# Fitting an antibody Fv to the helix and loops of an HNH nuclease domain

This site on an HNH nuclease domain-containing protein posed a mixed chemical problem. A helix presented lysines beside hydrophobic side chains, while neighbouring loops offered aromatic rings, acids and backbone groups. An antibody had to cover the greasy patches without stranding the polar atoms between them. All structures and binding effects described here were computed, not measured.

Target: MRKHTKIYIKYFDYIADDFIPCEICNSKAVDIHHIKSRGMGGSNKDKIENLMAVCRKCHINYGDKKKHLDWLQKVHNKKIKEQSTRI

Starting Fv: VH: QVQLQESGPGLVAPSQSLSITCTVSGFSLTDSFINWVRQPPGKGLEWLGMIESGRRNYYNSALKSRLSISKDNSKSQVFLKMNSLHTDDTARYYCARESGPGHYYWGQGTTLTVSS VL: DIVLTQSPASLSASVGETVTITCRASGNVDDFLAWYQQKQGKSPQLLVYYASRLADGVPSRFSGSGSGTQYSLKINSLQPDDFGSYYCQHSFGYPYTFGGGTKLEIK

Here is the predicted structure of the unmutated complex.
Amino acid sequence: MRKHTKIYIKYFDYIADDFIPCEICNSKAVDIHHIKSRGMGGSNKDKIENLMAVCRKCHINYGDKKKHLDWLQKVHNKKIKEQSTRI
Amino acid sequence: QVQLQESGPGLVAPSQSLSITCTVSGFSLTDSFINWVRQPPGKGLEWLGMIESGRRNYYNSALKSRLSISKDNSKSQVFLKMNSLHTDDTARYYCARESGPGHYYWGQGTTLTVSS
Amino acid sequence: DIVLTQSPASLSASVGETVTITCRASGNVDDFLAWYQQKQGKSPQLLVYYASRLADGVPSRFSGSGSGTQYSLKINSLQPDDFGSYYCQHSFGYPYTFGGGTKLEIK
């Protein structure tokens, strides 16, 4: 399991074999997408604020596109807020 | 083609309990969010709650003590259960697939009448 | 819980007119606001999501706008098929809530 996937699963309290939904369309996620690309410089962008579960279709349609960055961040910030208030 | 069909008892006496079934087809229930919404006759829409999985349910604040939502993925069915029925629970009950926040595909709804 | 206040509660208009329905949230919903149309005896149908994005198949004479706590649905050049009830809904956090509705009737 990749490091950033472990970060995501731990933050959202998923367990083994849990279904992880795409944050955009609620279908099955297939990737933990970096909202801001890790790019050429490498970075510490393996933080939960930058890690978003997505399905294949939403990754293709919205991933790594500058015009969608602000929207993706708002969608993900909503998901983070929902988790932080579940206790 | 995405389809949701609600079915329930139609008529129930006050103080009894209700179970309404949402049967889905054309998509996988396992990877779907299902919401329940009701509409009393001549009135507006009221969000009741939702289920992603048995571990993640959310409910209307005023009704949560009486509501339970569960699903059986193998039967493609979602269940709305409500205890201690009152006459003002009389409404059309909808299930809806949520394809993203607030983005619903609705069933046709089923009418529940709570009457002596 | 976020309360959504729609205005007007009812509206009469003629075919060809342009109308605007408003939705005020008691707290920020950060563009997580949808508009639904409901014709008598039918299930609601999505018109607009994320404040301003048209759902598939919705005519371009419908448009949504707003931010924060103030949102609007505009219907240009009303058609006979546009008469019915309209609801806003927020999905910013749980519980979700609907506005009280706006009934749009033919004059």
């Amino acid at each position: 399991m990749r490091k950033h996937t472990k970060i995501y699963i731990k933050y959202f309290d998923y367990i083994a074999d849990d279904f992880i939904p795409c944050e955009i369309c609620n279908s099955k996620a297939v990737d933990i997408h970096h909202i801001k690309s890790r790019g050429m410089g490498g970075s510490n962008k393996d933080k939960i604020e930058n890690l978003m579960a997505v399905c294949r279709k939403c990754h293709i349609n919205y991933g790594d596109k500058k015009k969608h960055l602000d929207w993706l961040q708002k969608v993900h910030n909503k998901k983070i807020k929902e988790q932080s208030t579940r206790i | 083609q995405v389809q949701l069909q609600e079915s329930g008892p139609g008529l129930v006496a006050p103080s009894q309990s209700l179970s309404i079934t949402c049967t889905v087809s054309g998509f996988s229930l396992t990877d779907s969010f299902i919401n329940w919404v009701r509409q009393p006759p001549g009135k507006g829409l009221e969000w009741l709650g939702m289920i992603e999985s048995g571990r993640r349910n959310y409910y209307n604040s005023a009704l949560k003590s009486r509501l339970s939502i569960s699903k059986d993925n193998s039967k493609s069915q979602v269940f709305l259960k409500m205890n201690s029925l009152h006459t003002d629970d009389t409404a059309r009950y909808y299930c809806a697939r949520e394809s993203g926040p607030g983005h619903y595909y609705w069933g046709q709804g089923t009418t529940l009448t709570v009457s002596s | 819980d976020i309360v959504l206040t729609q205005s007007p509660a009812s509206l009469s208009a003629s075919v060809g007119e342009t109308v605007t329905i408003t939705c005020r949230a008691s707290g920020n919903v950060d563009d997580f606001l949808a508009w639904y149309q409901q014709k008598q005896g039918k299930s609601p149908q999505l018109l607009v999501y994320y404040a301003s994005r048209l759902a598939d198949g919705v005519p371009s004479r419908f448009s949504g706008s707003g931010s924060g706590t103030q949102y609007s649905l505009k219907i240009n050049s009303l058609q006979p098929d546009d008469f019915g009830s309209y609801y806003c809904q927020h999905s910013f956090g749980y519980p979700y809530t609907f506005g009280g509705g706006t009934k749009l009737e033919i004059k």

Antibody residues carry H: or L: for the heavy or light chain, numbered sequentially along each; unprefixed residues are the target's. Each variant was built on the baseline, the best design up to that point.

## 1. L:Tyr50→Leu

L:Tyr50, in CDR-L2, packed against Trp71 on the target helix. Replacing it had a negative predicted effect. Leucine still reached Trp71, so an aromatic ring probably suited the indole better than a branched aliphatic chain did.

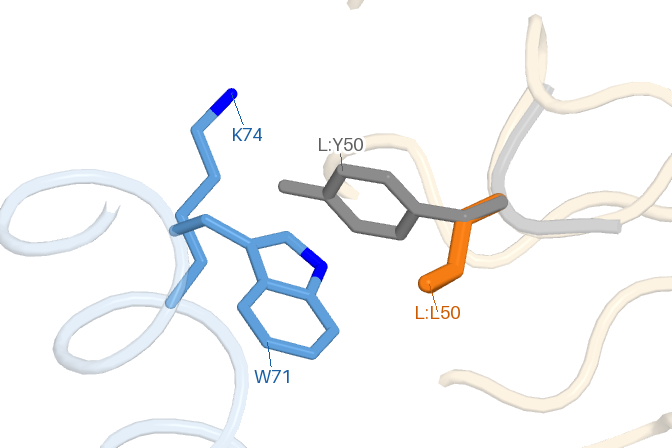
L:Tyr50→Leu with Trp71 and Lys74; close-ups show the old side chain gray, the new one orange and target residues blue. Throughout, dashed lines are the polar contacts of just the one model drawn; a bond that most other predictions lack is treated as absent in the text.

## 2. H:Glu52→Gln

H:Glu52, in CDR-H2, only grazed Phe19 and Pro21. The predicted effect was positive, and this variant became the baseline. Glutamine packed on both residues and hydrogen-bonded to the Phe19 backbone. A neutral amide was probably easier to bury than a carboxylate, and it could also donate a hydrogen bond.

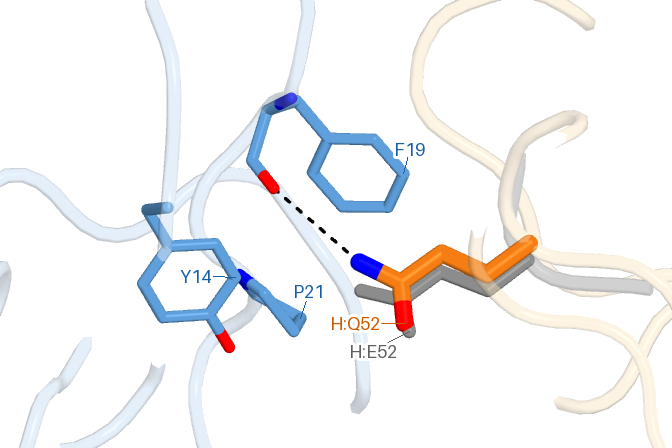
H:Glu52→Gln with Tyr14, Phe19 and Pro21.

## 3. H:Gly54→Asp, H:Ser99→Leu, L:Tyr94→Phe

H:Gly54 had no consistent partner, H:Ser99 brushed Ile24, Cys25 and Asn26, and L:Tyr94 packed on Glu82. Together the mutations had a negative predicted effect. Aspartate found no partner, leucine made only glancing contact, and phenylalanine stayed on Glu82. L:Tyr96 gained hydrogen bonds to Lys78 and Glu82, but H:Gly100 lost its backbone bond with Cys25, perhaps because CDR-H3 was disturbed.

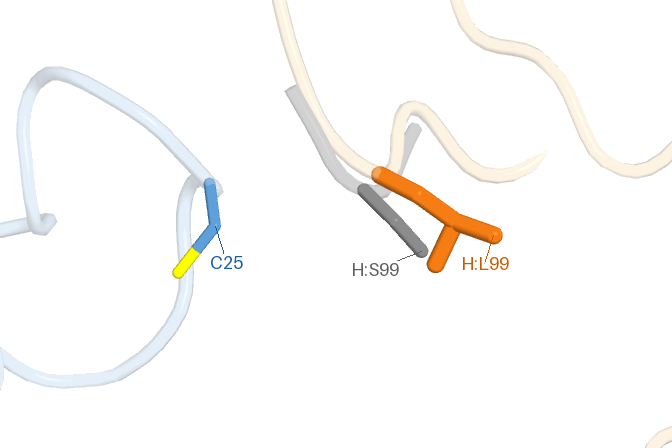
H:Ser99→Leu with Cys25.

## 4. H:Gln52→Arg, H:Ser99→Asn, H:Pro101→Asp

H:Gln52 engaged Phe19 and Pro21, H:Ser99 skimmed the Cys25 loop, and H:Pro101 rested on Lys78. The predicted effect was strongly negative, and no reliable binding mode emerged. Placing charges at two packing positions may have been costly, but the individual contributions could not be separated.

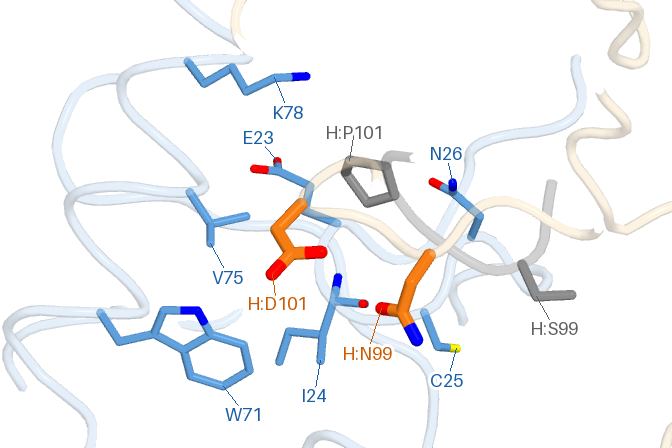
H:Pro101→Asp and H:Ser99→Asn with Glu23 through Asn26, Trp71, Val75 and Lys78.

## 5. H:Gly100→Gln

H:Gly100 made a backbone-to-backbone hydrogen bond with Cys25. Adding a side chain gave a negative predicted effect. Glutamine merely brushed the loop, and that bond disappeared, as did the packing of H:Phe33 on Phe19 and L:Arg53 on Trp71, although H:Arg56 gained a bond to Gln83. Glycine's small size or flexibility probably allowed the backbones to meet.

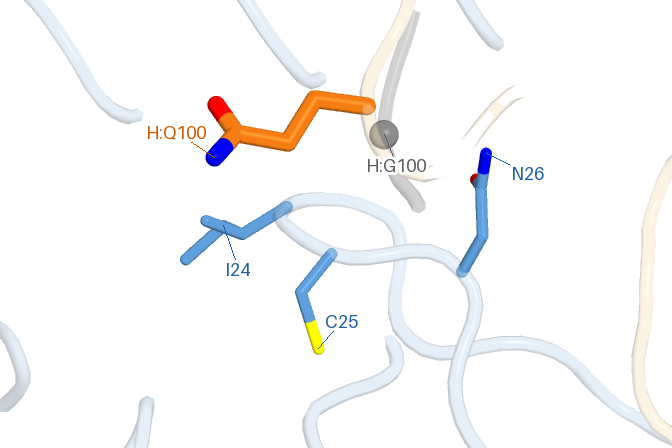
H:Gly100→Gln with Ile24, Cys25 and Asn26.

## 6. H:Glu98→Phe, H:Ser99→Asn, L:Phe92→Tyr

H:Glu98 bonded through its backbone to Asn26, H:Ser99 lightly touched the same loop, and L:Phe92 packed on Lys81. This combination was strongly negative in the prediction. The complex could not be modelled with confidence, leaving no contacts to explain why.

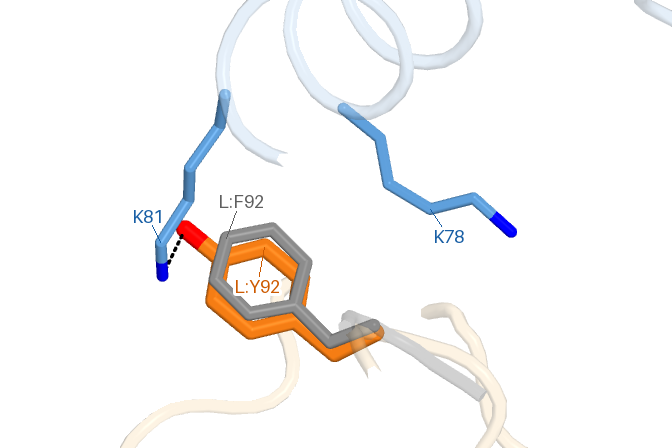
L:Phe92→Tyr with Lys78 and Lys81.

## 7. L:Tyr94→Pro

L:Tyr94 lay against Glu82 in CDR-L3. For proline, the predicted effect was negative. It kept that contact, and hydrogen bonds appeared from L:Tyr96 to Lys78 and Glu82 and from H:Arg56 to Gln83. However, H:Phe33 and H:Gln52 both lost Phe19, suggesting that a light-chain change had unsettled the heavy chain's fit.

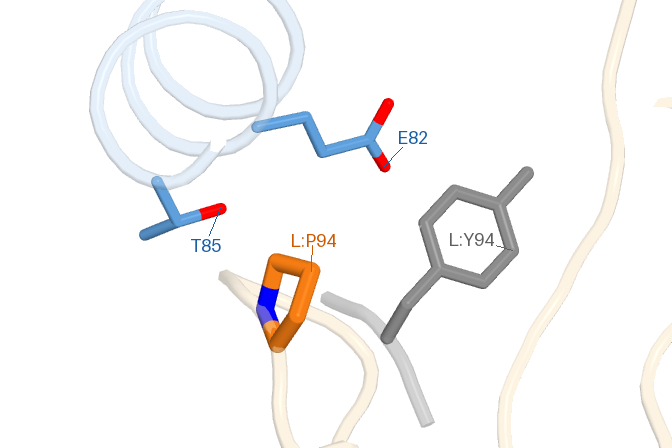
L:Tyr94→Pro with Glu82 and Thr85.

## 8. H:Gln52→Tyr, H:Arg55→Asn, L:Phe32→Tyr

H:Gln52 held Phe19 and Pro21. H:Arg55 salt-bridged Asp18, bonded to the Asp13 backbone and also met Ile15 and Arg86, while L:Phe32 covered Lys74, Val75 and Lys78. Changing all three had a large negative predicted effect, with no dependable docking. Several well-connected residues had gone at once, so none could be singled out.

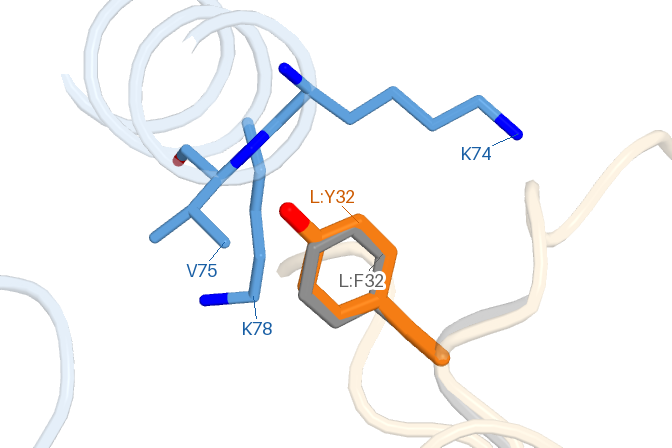
L:Phe32→Tyr, superimposed on the baseline pose, with Lys74, Val75 and Lys78.

## 9. L:Phe92→Tyr

L:Phe92 packed on Lys81. On its own, this mutation was essentially neutral in the prediction, and the baseline kept phenylalanine. Tyrosine made the same contact, its hydroxyl apparently adding little. This shifted suspicion in variant 6 toward the heavy-chain mutations or the combination.

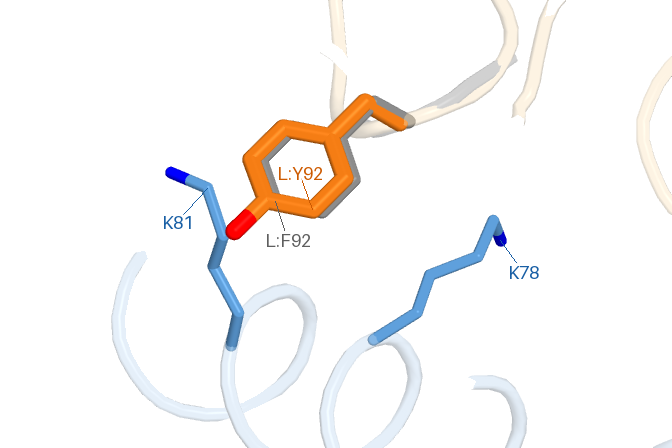
L:Phe92→Tyr with Lys78 and Lys81.

## 10. H:Ser99→Asp, L:Phe32→Trp, L:Tyr94→Lys

H:Ser99 sat loosely by the Cys25 loop, L:Phe32 spanned Lys74, Val75 and Lys78, and L:Tyr94 covered Glu82. A strongly negative predicted effect followed. Aspartate added no contacts, and lysine salt-bridged Glu82 but came close to the like charge of Lys78. Tryptophan lost Lys74, as did the packing of L:Asp30 and the salt bridge of L:Asp31. Loosening the grip on Lys74 plausibly cost more than the new ion pair returned.

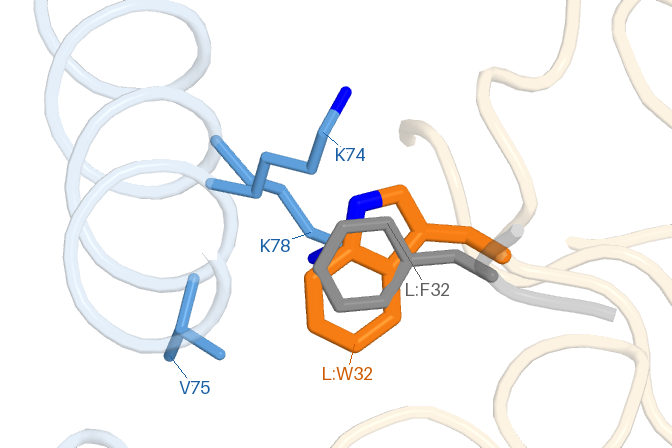
L:Phe32→Trp with Lys74, Val75 and Lys78.

## 11. H:Arg56→Lys, H:Glu98→Thr, L:Ser91→Tyr

H:Arg56 bonded to the Phe12 backbone and packed on Tyr14 and Arg86. H:Glu98 and L:Ser91 used their backbones to bond Asn26 and Lys78, respectively. Here the predicted effect was sharply negative, and the Fv found no convincing placement. Crowding by tyrosine or loss of the guanidinium group could have contributed, but neither was tested alone.

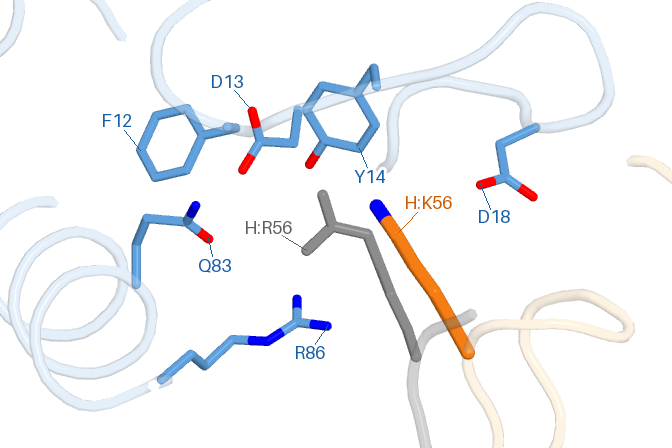
H:Arg56→Lys with Phe12, Asp13, Tyr14, Asp18, Gln83 and Arg86.

## 12. H:Gly54→Asp

H:Gly54 made no lasting contact with the target. The predicted effect of this single mutation was negligible, and the baseline stood. Aspartate likewise found no partner, which probably explained the indifference.

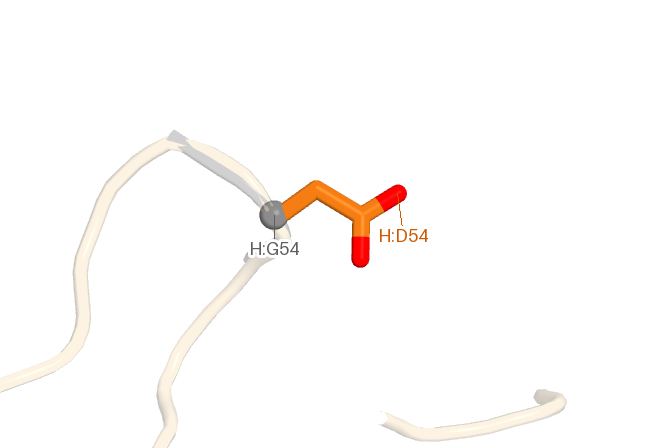
H:Gly54→Asp, with no target residue near enough to draw.

## 13. H:Phe33→Ala, H:Gly54→Asp, L:Tyr94→Phe

H:Phe33, in CDR-H1, packed on Phe19, Pro21 and Asn26. H:Gly54 had no steady partner, and L:Tyr94 lay on Glu82. The predicted effect was positive, and all three mutations entered the baseline.

The pose shifted. Alanine hardly touched Asn26, but H:Asp54 now hydrogen-bonded to Tyr14 and packed on Phe19 and Pro21. H:Gln52 traded Phe19 for a bond to Asn26, H:Asp31 moved from Phe19 to Ser27, and H:Ser53 settled onto Phe19. L:Phe94 kept Glu82 and added packing and a backbone bond with Thr85.

Aspartate alone had changed little, and variant 3 had included both it and L:Phe94 without benefit. Removing the H:Phe33 ring may therefore have made room for CDR-H2 to reseat, although that mutation was never isolated.

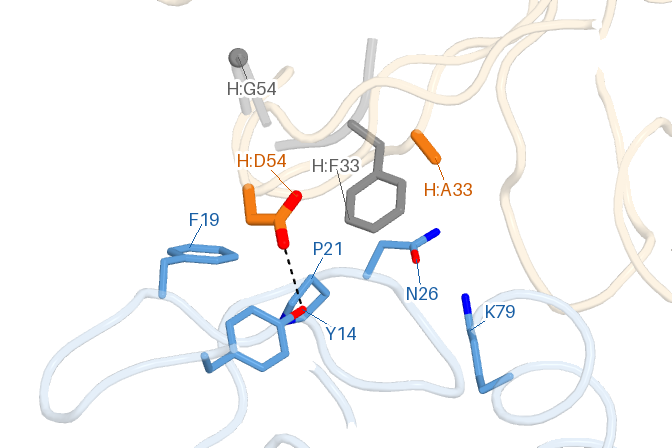
H:Phe33→Ala and H:Gly54→Asp with Tyr14, Phe19, Pro21, Asn26 and Lys79.

## 14. H:Ser53→Arg, H:Tyr58→Arg, L:Phe92→Tyr

H:Ser53 now packed on Phe19 and Asn26 and bonded to the latter's backbone. H:Tyr58 lay on Arg86, and L:Phe92 on Asn77, Lys78 and Lys81. The prediction showed a large negative effect and no trustworthy complex. Since L:Tyr92 had been tolerated in the earlier pose, the arginines were likelier causes, one filling a snug position and the other facing Arg86.

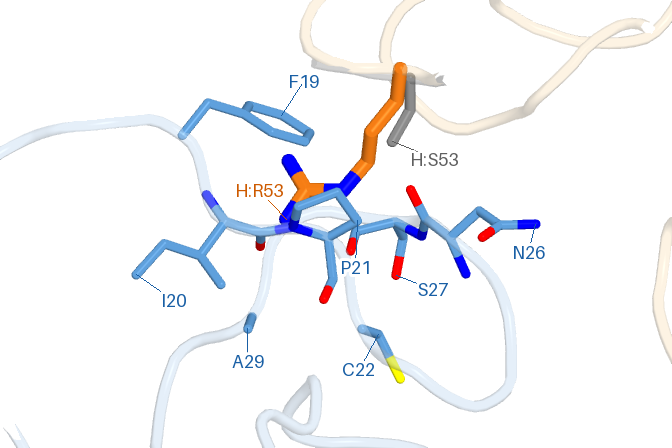
H:Ser53→Arg, overlaid on the baseline pose, with Phe19 through Cys22, Asn26, Ser27 and Ala29.

## 15. H:Arg56→Gln, H:Tyr58→Arg, L:Ser91→Asn

H:Arg56 bonded to the Phe12 and Asp13 backbones and packed on Tyr14, despite the nearby charge of Arg86. H:Tyr58 covered Arg86, and the L:Ser91 backbone bonded to Lys78. The net predicted effect was negative.

Glutamine kept Phe12 and bonded to Arg86, but lost Asp13 and Tyr14. H:Arg58 stayed on Arg86 while approaching positively charged Lys79, and asparagine added packing on Lys78. H:Arg55 regained Asp18, whereas H:Ser53 lost Asn26 and L:Tyr96 lost its bond to Lys78. The lost contacts and new repulsion probably outweighed the gains.

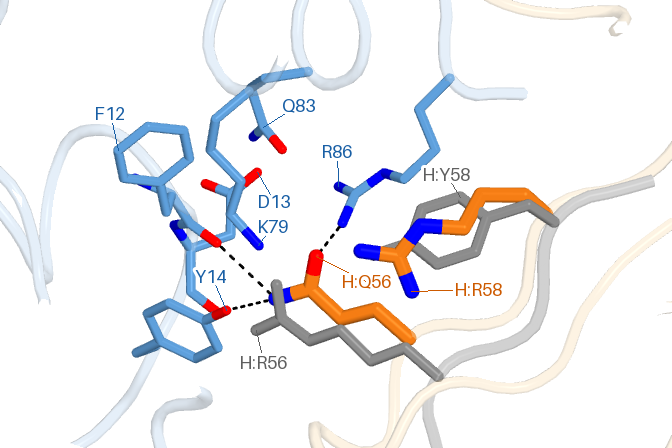
H:Arg56→Gln and H:Tyr58→Arg with Phe12, Asp13, Tyr14, Lys79, Gln83 and Arg86.

## 16. L:Ser91→Asp

L:Ser91 held Lys78 through a backbone hydrogen bond. The predicted effect was about neutral, so serine stayed. Aspartate preserved the bond and added packing and a salt bridge with Lys78. Desolvating the carboxylate may have cancelled the gain, particularly as H:Glu98 already paired with that lysine in the baseline.

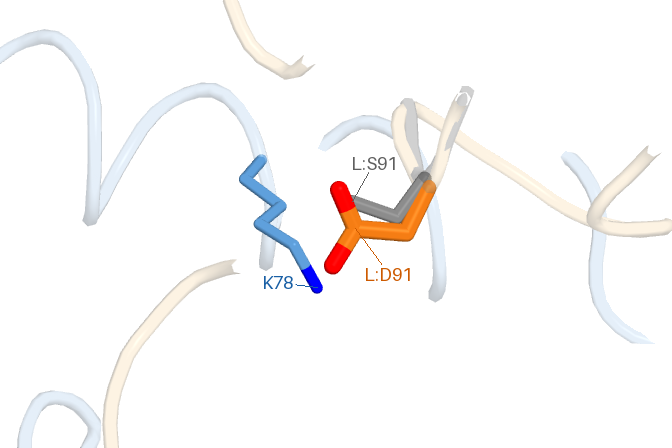
L:Ser91→Asp with Lys78.

## What the predictions favored

The best design was variant 13, carrying H:Phe33→Ala, H:Glu52→Gln, H:Gly54→Asp and L:Tyr94→Phe. Its modelled interface was confident, and its predicted binding was far better than the starting Fv's.

Final Fv: VH: QVQLQESGPGLVAPSQSLSITCTVSGFSLTDSAINWVRQPPGKGLEWLGMIQSDRRNYYNSALKSRLSISKDNSKSQVFLKMNSLHTDDTARYYCARESGPGHYYWGQGTTLTVSS VL: DIVLTQSPASLSASVGETVTITCRASGNVDDFLAWYQQKQGKSPQLLVYYASRLADGVPSRFSGSGSGTQYSLKINSLQPDDFGSYYCQHSFGFPYTFGGGTKLEIK

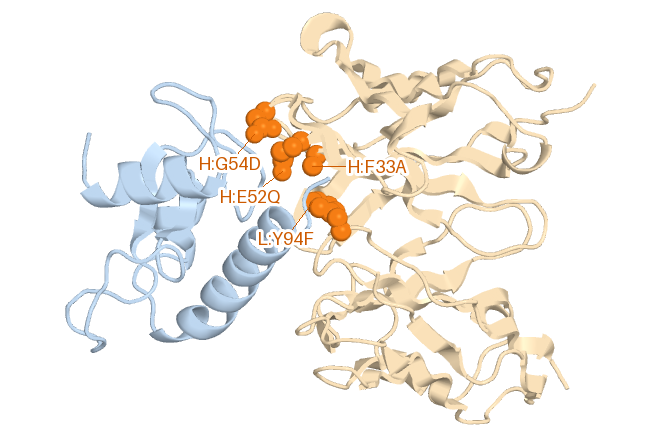
The final complex, with the target pale blue, the Fv pale orange and side chains differing from the start as orange spheres.

Along the helix, the predictions favored aromatic packing flanked by acids. L:Tyr50 covered Trp71, L:Phe32 spanned Lys74, Val75 and Lys78, and L:Phe92 and L:Phe94 continued toward Thr85. L:Asp30 and L:Asp31 paired with Lys74, while H:Glu98, H:Pro101 and L:Tyr96 surrounded Lys78.

Against the loops, they favored compact polar residues: H:Gln52 and H:Ser53 bonding to Asn26, and H:Asp54 to Tyr14, with small H:Ala33 alongside. H:Arg56 supplied hydrogen bonds to the Phe12 and Asp13 backbones, and H:Tyr58 covered Arg86.

They disfavored leucine at L:50, glutamine in place of H:Gly100 and proline at L:94. With less certainty, because these came in combinations, they also argued against enlarging H:Ser53, H:Ser99 or L:Phe32, and against placing positive charge near Lys78, Lys79 or Arg86.